The starting design is a nanobody, a single antibody domain with three binding loops (CDR1, CDR2 and CDR3). Its target is an ANTAR domain-containing protein from an Actinomycetota bacterium, and at the outset the nanobody has no reliably predicted position on it. All structures and effects on binding described here are computed, and none has been checked by experiment.

Target sequence: MKSTHDDPTLPEDHDEIKREELEALEREVDGLKTALGTRTLIGKAIGLIIEREGVNETEAFEMLKTMSQHTNVRLRDVAARLAQEAQPAGKQEPEAPPP

Starting nanobody: QVQLVESGGGSVQAGGSLRLSCAASGTTYKIFAYGWFRQAPGKEREGVAALLKIYRTTYYADSVKGRFTVSLDNAKNTVYLQMNSLKPEDTALYYCAASKIPREPTLRPDDYDYWGQGTQVTVSA

The predicted pose of the binder on its target:
């Protein structure tokens, strides 16, 4: 790594601009990861509803939206709860039984 | 439009078991909750058990907790009430009901939109 005697014109400005660009890109990547995770979860919930109810995708999505609207819970959180309850092993420890 | 048809009622001695079935047909994807209700002669209809369909969350009247279990077979569009340790006080006409409202259903009859014709359960001492 050449340290050191950088271009005398603007070495610190270049580093600061690159840091700002990196931080902006990191925020964009984080936003895309969140959006992908939400869409994946909704898709999983739709698939579970199709399997359990014997309905098509449109009907399954309508069921999911109706639950979200009437319970005042975000669509992704309805989907997350449904997906969680369909995988009882490995993801969530059961509560300790009462004494 | 949803139709509900109960079956599985009958006579049994105290301590026995019965399993009621409720076959649902029609636009069942619009149903978000099922309930079981009962009415004995001279008494008001009372809620026994309910199931919120998507989460499979269940609710029970205190008088039947630990003895009755509600469940759903999605392949058959059929909801069940497994009744164990039956008592003469459980003698009643049992109704299946369904709700289009996905809010947590109470055991209140007014929260239900569709009703079956009922099936008789008789428990002898």
């Amino acid at each position: 790594m050449k340290s050191t005697h950088d271009d005398p014109t603007l070495p610190e400005d270049h580093d600061e601009i690159k840091r700002e660009e990196l931080e902006a890109l990191e925020r964009e990547v984080d936003g895309l990861k969140t959006a992908l995770g939400t869409r994946t979860l909704i898709g999983k919930a739709i698939g579970l509803i199709i399997e359990r109810e014997g309905v098509n995708e449109t009907e399954a999505f309508e069921m999911l939206k109706t639950m979200s609207q009437h319970t005042n819970v975000r669509l992704r959180d309805v989907a997350a709860r449904l997906a969680q309850e369909a995988q009882p092993a490995g993801k969530q420890e059961p509560e300790a039984p009462p004494p | 439009q949803v139709q509900l048809v109960e079956s599985g009622g009958g006579s049994v001695q105290a301590g026995g078991s019965l399993r009621l079935s409720c076959a649902a047909s029609g636009t069942t994807y619009k149903i978000f909750a099922y309930g079981w209700f009962r009415q004995a002669p001279g008494k008001e209809r009372e809620g026994v058990a309910a199931l919120l369909k998507i989460y499979r969350t269940t609710y029970y009247a205190d008088s039947v907790k630990g003895r009755f279990t509600v469940s759903l077979d999605n392949a058959k569009n059929t909801v069940y009430l497994q009744m164990n340790s039956l008592k003469p006080e459980d003698t009643a006409l049992y109704y299946c009901a369904a709700s289009k409202i996905p809010r947590e259903p109470t055991l209140r009859p007014d929260d239900y939109d569709y009703w079956g014709q009922g099936t008789q359960v008789t428990v002898s001492a």

Residues are numbered sequentially along each chain, without an antibody numbering scheme. Every mutation is in the nanobody, and each variant is compared with the baseline, the best design so far.

## Position 52

Changing L to V at position 52, in CDR2, ranks lower. Valine is shorter and branches nearer the backbone, but neither design docks reliably, so contacts cannot explain the drop.

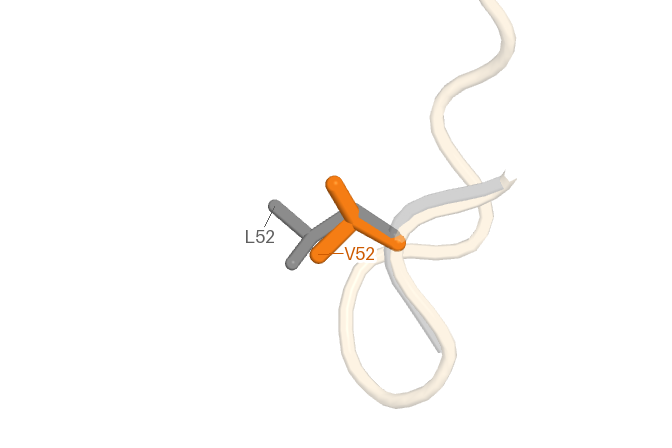
L to V at position 52, with the old binder overlaid on the new pose and no target residue near enough to draw; close-ups show old side chains in gray, new ones in orange and target residues in blue. Throughout, dashed lines are the polar contacts of just the one model drawn; the text follows the consensus of the predictions, so the two can differ.

## Position 56

With R to G at position 56, the ranking is essentially unchanged. CDR2 gives up a long, positive side chain, and the binding mode remains uncertain. The baseline keeps R56.

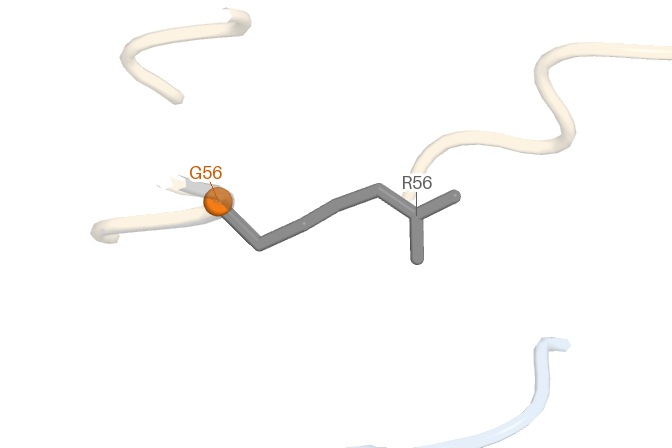
R to G at position 56, with the old binder overlaid on the new pose and no target residue within drawing range.

## Position 55

The mutation Y to Q at position 55 ranks lower. A flexible amide replaces an aromatic ring in CDR2. The broad ring surface may matter, though there is no dependable pose to confirm it.

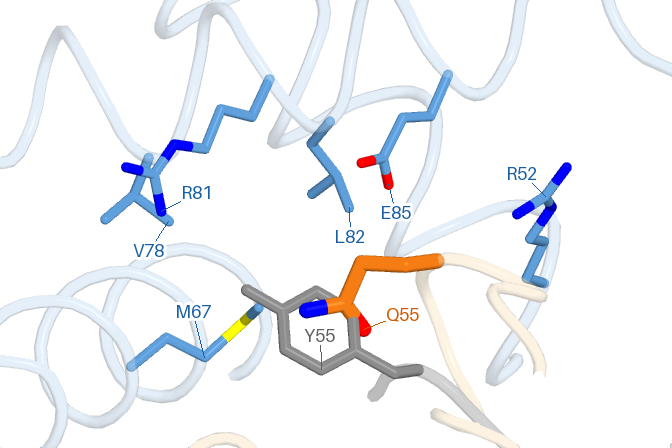
Y to Q at position 55, with target residues including M67, R81 and L82.

## Position 101

In CDR3, I to Q at position 101 lowers the ranking. The side chain turns from hydrophobic to polar, but with the nanobody still unplaced, the cause is unknown.

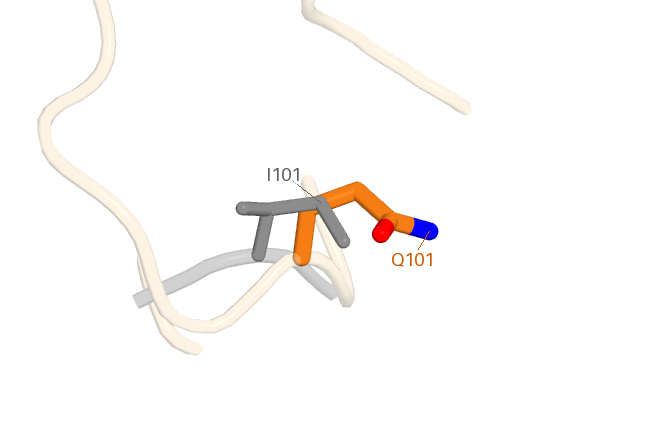
I to Q at position 101, with the old binder overlaid on the new pose and no target residue close enough to show.

## Positions 29 and 55

Combining Y to M at position 29 with Y to I at position 55 gives a lower-ranking variant. CDR1 and CDR2 each lose an aromatic ring and its hydroxyl. The docking stays unresolved, and either mutation could be responsible.

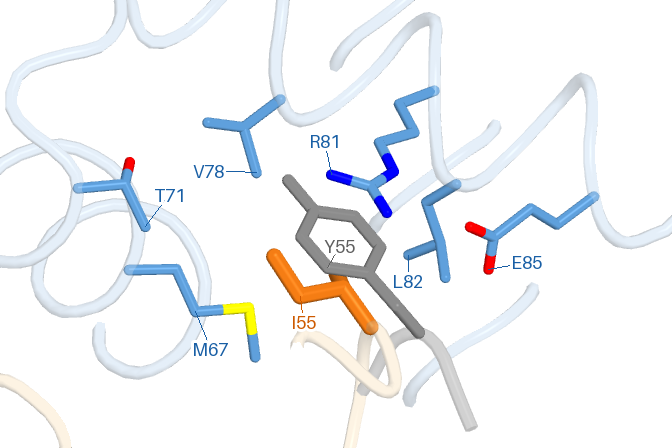
Y to I at position 55, with target residues including M67, V78, R81 and L82.

## Position 54

The variant with I to T at position 54 ranks lower. Threonine keeps the branched shape at this CDR2 site but is smaller and more polar. Lost hydrophobic surface is a possible reason, although neither pose is trustworthy.

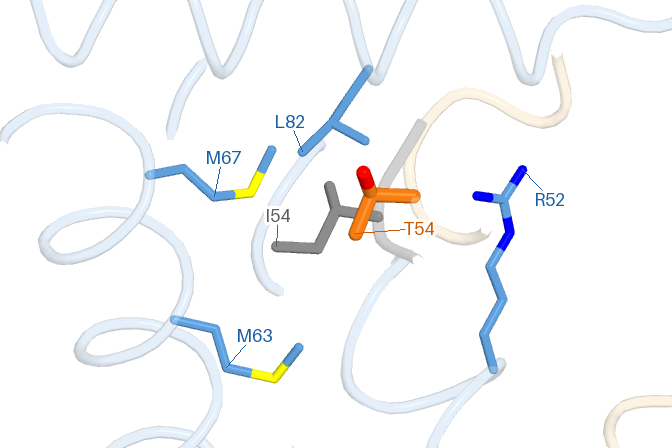
I to T at position 54, with target R52, M63, M67 and L82.

## Position 57

Mutating T to W at position 57 ranks lower. A bulky ring system replaces a small hydroxyl-bearing side chain in CDR2, and no settled interface emerges to explain the result.

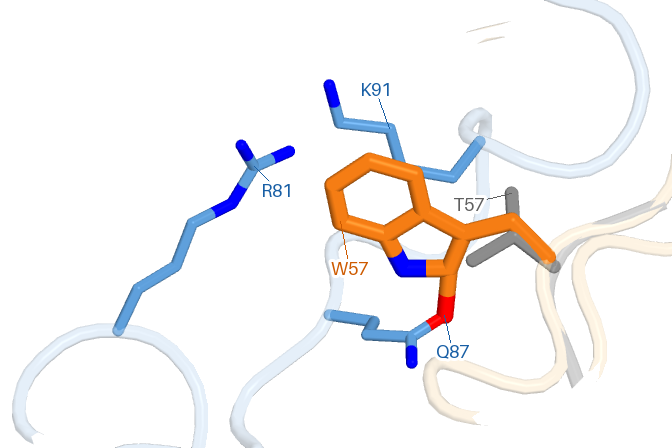
T to W at position 57, with the old binder overlaid on the new pose and target R81, Q87 and K91 drawn.

## Position 33

With A to I at position 33, in CDR1, the design ranks far higher and becomes the baseline. The nanobody now has a defined pose, yet I33 makes no persistent contact with the target. The effect is probably indirect, perhaps because the larger side chain fills space between the loops and steadies them.

In this pose, the nanobody's Y29 rests against target V55, E59 and M63. Its K53 pairs with target E53, its Y55 lies against target M67, R81 and L82, and its P102 meets target T66, M67 and H70.

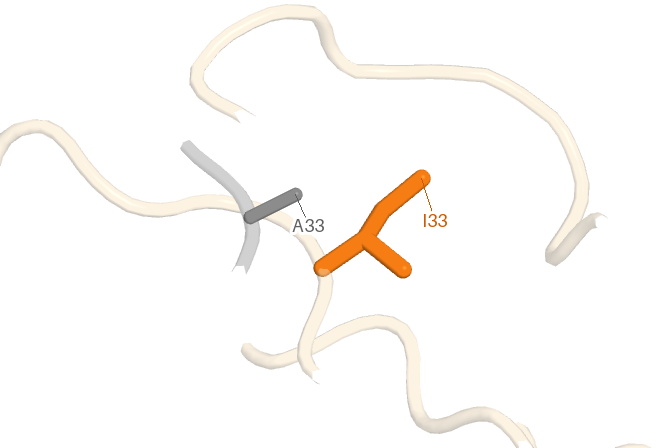
A to I at position 33, with no target residue near enough to draw.

## Position 53

Changing K to R at position 53, in CDR2, ranks lower. Both side chains lie against target E53 and form a salt bridge with it, and arginine also reaches target M63. The nanobody's R56 and framework N74 gain contacts with E53 too. However, position 53 loses its backbone hydrogen bond to target R52, and nanobody Y29 leaves target V55. In this setting, the losses may outweigh the gains.

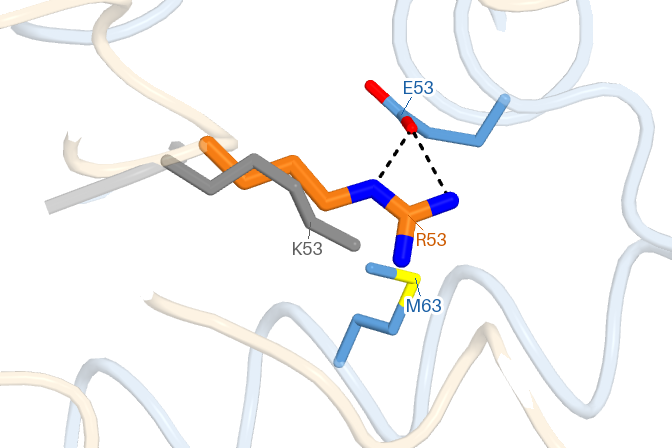
K to R at position 53, with target E53 and M63.

## Positions 55 and 57

Together, Y to F at position 55 and T to D at position 57 rank lower. F55 keeps tyrosine's contacts with target M67, R81 and L82. D57 replaces threonine's hydrogen bond to target R81 with a salt bridge, but also brings its negative charge near target E85.

The pose shifts, with nanobody I54 gaining target M63 and nanobody K53 losing its backbone bond to target R52. Charge repulsion may contribute, although the two mutations cannot be judged separately.

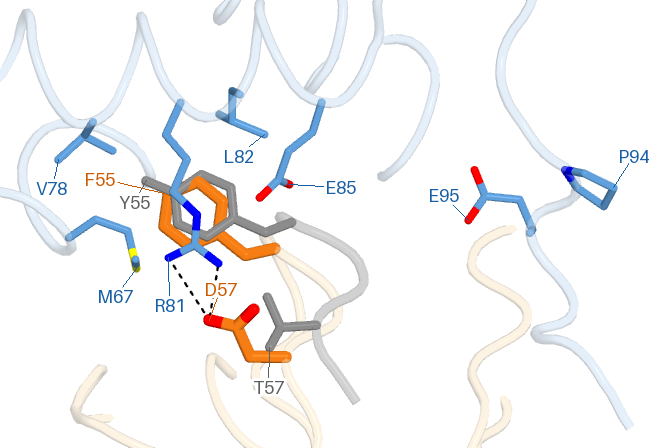
Y to F at position 55 and T to D at position 57, with target residues including M67, R81, L82 and E85.

## Positions 29 and 52

The pair Y to F at position 29 and L to I at position 52 ranks lower. F29 retains contact with target V55, E59 and M63. I52 only grazes target M67, which leucine lay against, and nanobody K53 loses its backbone bond to target R52. Poorer packing at position 52 would fit the earlier valine result, but the missing hydroxyl at position 29 may also matter.

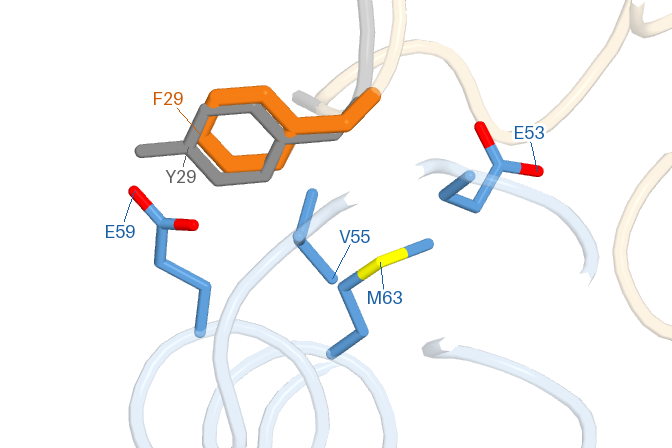
Y to F at position 29, with target E53, V55, E59 and M63.

## Position 102

In CDR3, P to F at position 102 ranks higher and is carried forward. Proline touches target T66, M67 and H70. Phenylalanine keeps M67 and H70, exchanges T66 for T71, and adds a backbone hydrogen bond to H70. The large ring plausibly suits the methionine and histidine surfaces, and removing proline also frees the backbone.

Elsewhere, nanobody I54 gains target E53 and M63, while nanobody R56 forms a salt bridge with E53 and escapes the like charge of target R52. The variant wins despite losing the contact of Y29 with target V55 and the backbone bond of K53 to target R52, so neither appears essential.

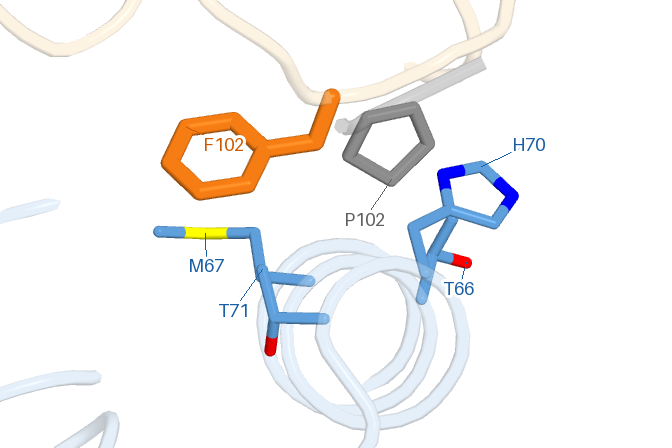
P to F at position 102, with target T66, M67, H70 and T71.

## Position 53 again

The ranking falls sharply with K to Y at position 53. Neutral tyrosine gives up lysine's salt bridge to target E53 and leans on target R52 instead. Nanobody N74 loses its hydrogen bond to E53, and I54 trades target E53 and M63 for I49. Nanobody R56 is again near the positive R52. The charge at position 53 seems to organize this cluster of contacts.

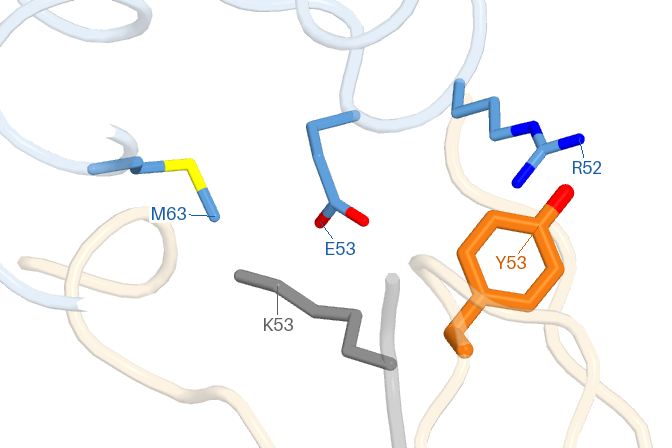
K to Y at position 53, with target R52, E53 and M63.

## Positions 53 and 107

Combining K to R at position 53 with L to I at position 107 ranks higher, and both mutations enter the baseline. R53 preserves the packing and salt bridge with target E53. Nanobody I54 lets go of target M63 but gains I49 and a backbone hydrogen bond to E53. Position 107, in CDR3, has no lasting target contact before or after.

Arginine ranked lower earlier, when position 102 was still proline. The reversal could reflect F102, I107 or both, so neither new mutation can take sole credit.

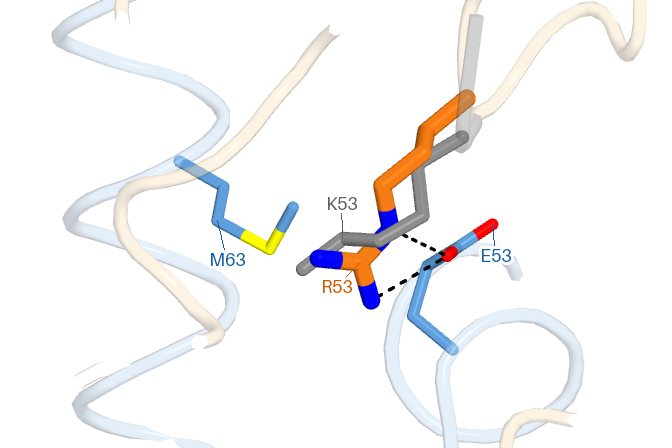
K to R at position 53, with target E53 and M63.

## Positions 100 and 102

The variant with K to P at position 100 and F to G at position 102 ranks far lower. In the baseline, K100 only brushes target H70, while F102 lies against target M67, H70, T71 and P97 and forms a backbone bond to H70. After the mutations, no reliable pose remains. Glycine removes the ring and proline restricts the backbone, and either could undo the fit of CDR3.

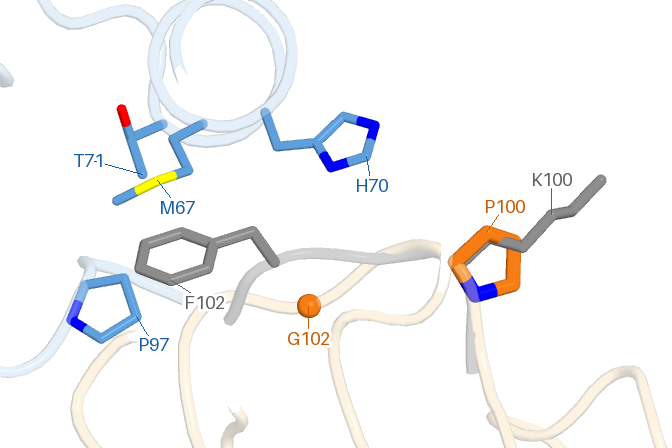
K to P at position 100 and F to G at position 102, overlaid on the earlier pose with target M67, H70, T71 and P97.

## Position 52 again

Changing L to W at position 52 ranks lower. In the current baseline, leucine touches target P97, whereas the larger tryptophan holds no consistent target contact. Together with the valine and isoleucine variants, this suggests that shape matters here beyond simple hydrophobicity.

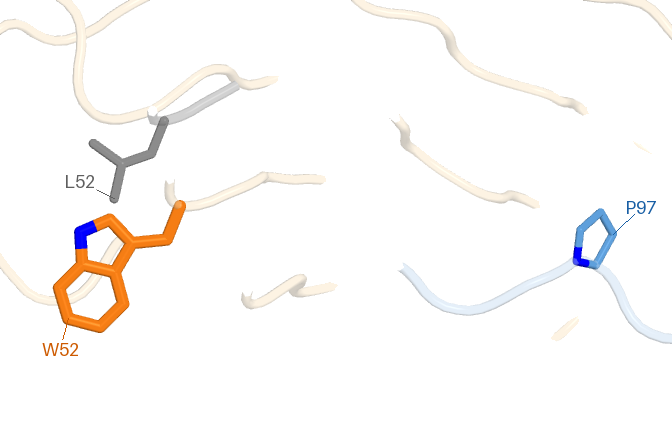
L to W at position 52, with target P97.

## The resulting design

The best design carries A to I at position 33, K to R at position 53, P to F at position 102 and L to I at position 107. It ranks far higher than the start, and its interface is predicted with confidence.

Final nanobody: QVQLVESGGGSVQAGGSLRLSCAASGTTYKIFIYGWFRQAPGKEREGVAALLRIYRTTYYADSVKGRFTVSLDNAKNTVYLQMNSLKPEDTALYYCAASKIFREPTIRPDDYDYWGQGTQVTVSA

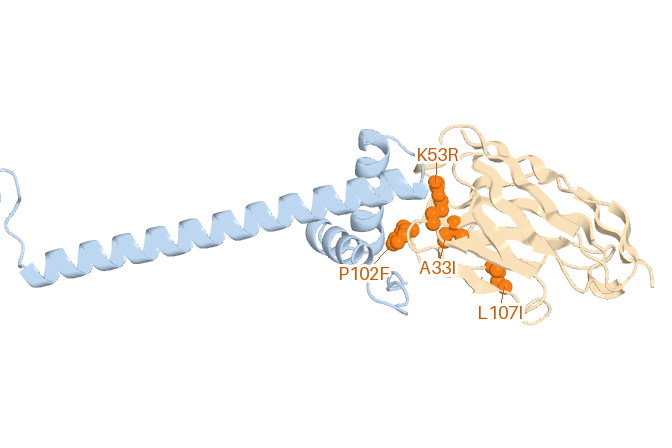
The final complex, with the target in pale blue, the nanobody in pale orange and side chains that differ from the start as orange spheres.

## What the target wants

The predictions favor a positive side chain at nanobody position 53 facing target E53, supported by R56 and N74, which also hydrogen-bond to the backbone of target R52. Beside this polar cluster, a hydrophobic I54 covers target I49, M67 and L82.

Aromatic residues carry much of the remaining modeled interface. The nanobody's Y29 meets target E59, E62 and M63, its F32 meets M63, T66 and M67, and its Y55 meets L82. Its F102 spans target M67, H70, T71 and P97, and that proline also touches nanobody L52 and E104. Away from direct contact, isoleucine is strongly preferred over alanine at position 33.

The predictions disfavor tyrosine at position 53, small polar or amide replacements at positions 54 and 55, and valine or tryptophan at position 52. Evidence from paired mutations also cautions, less firmly, against placing an acidic residue near target E85 or stripping the ring from position 102.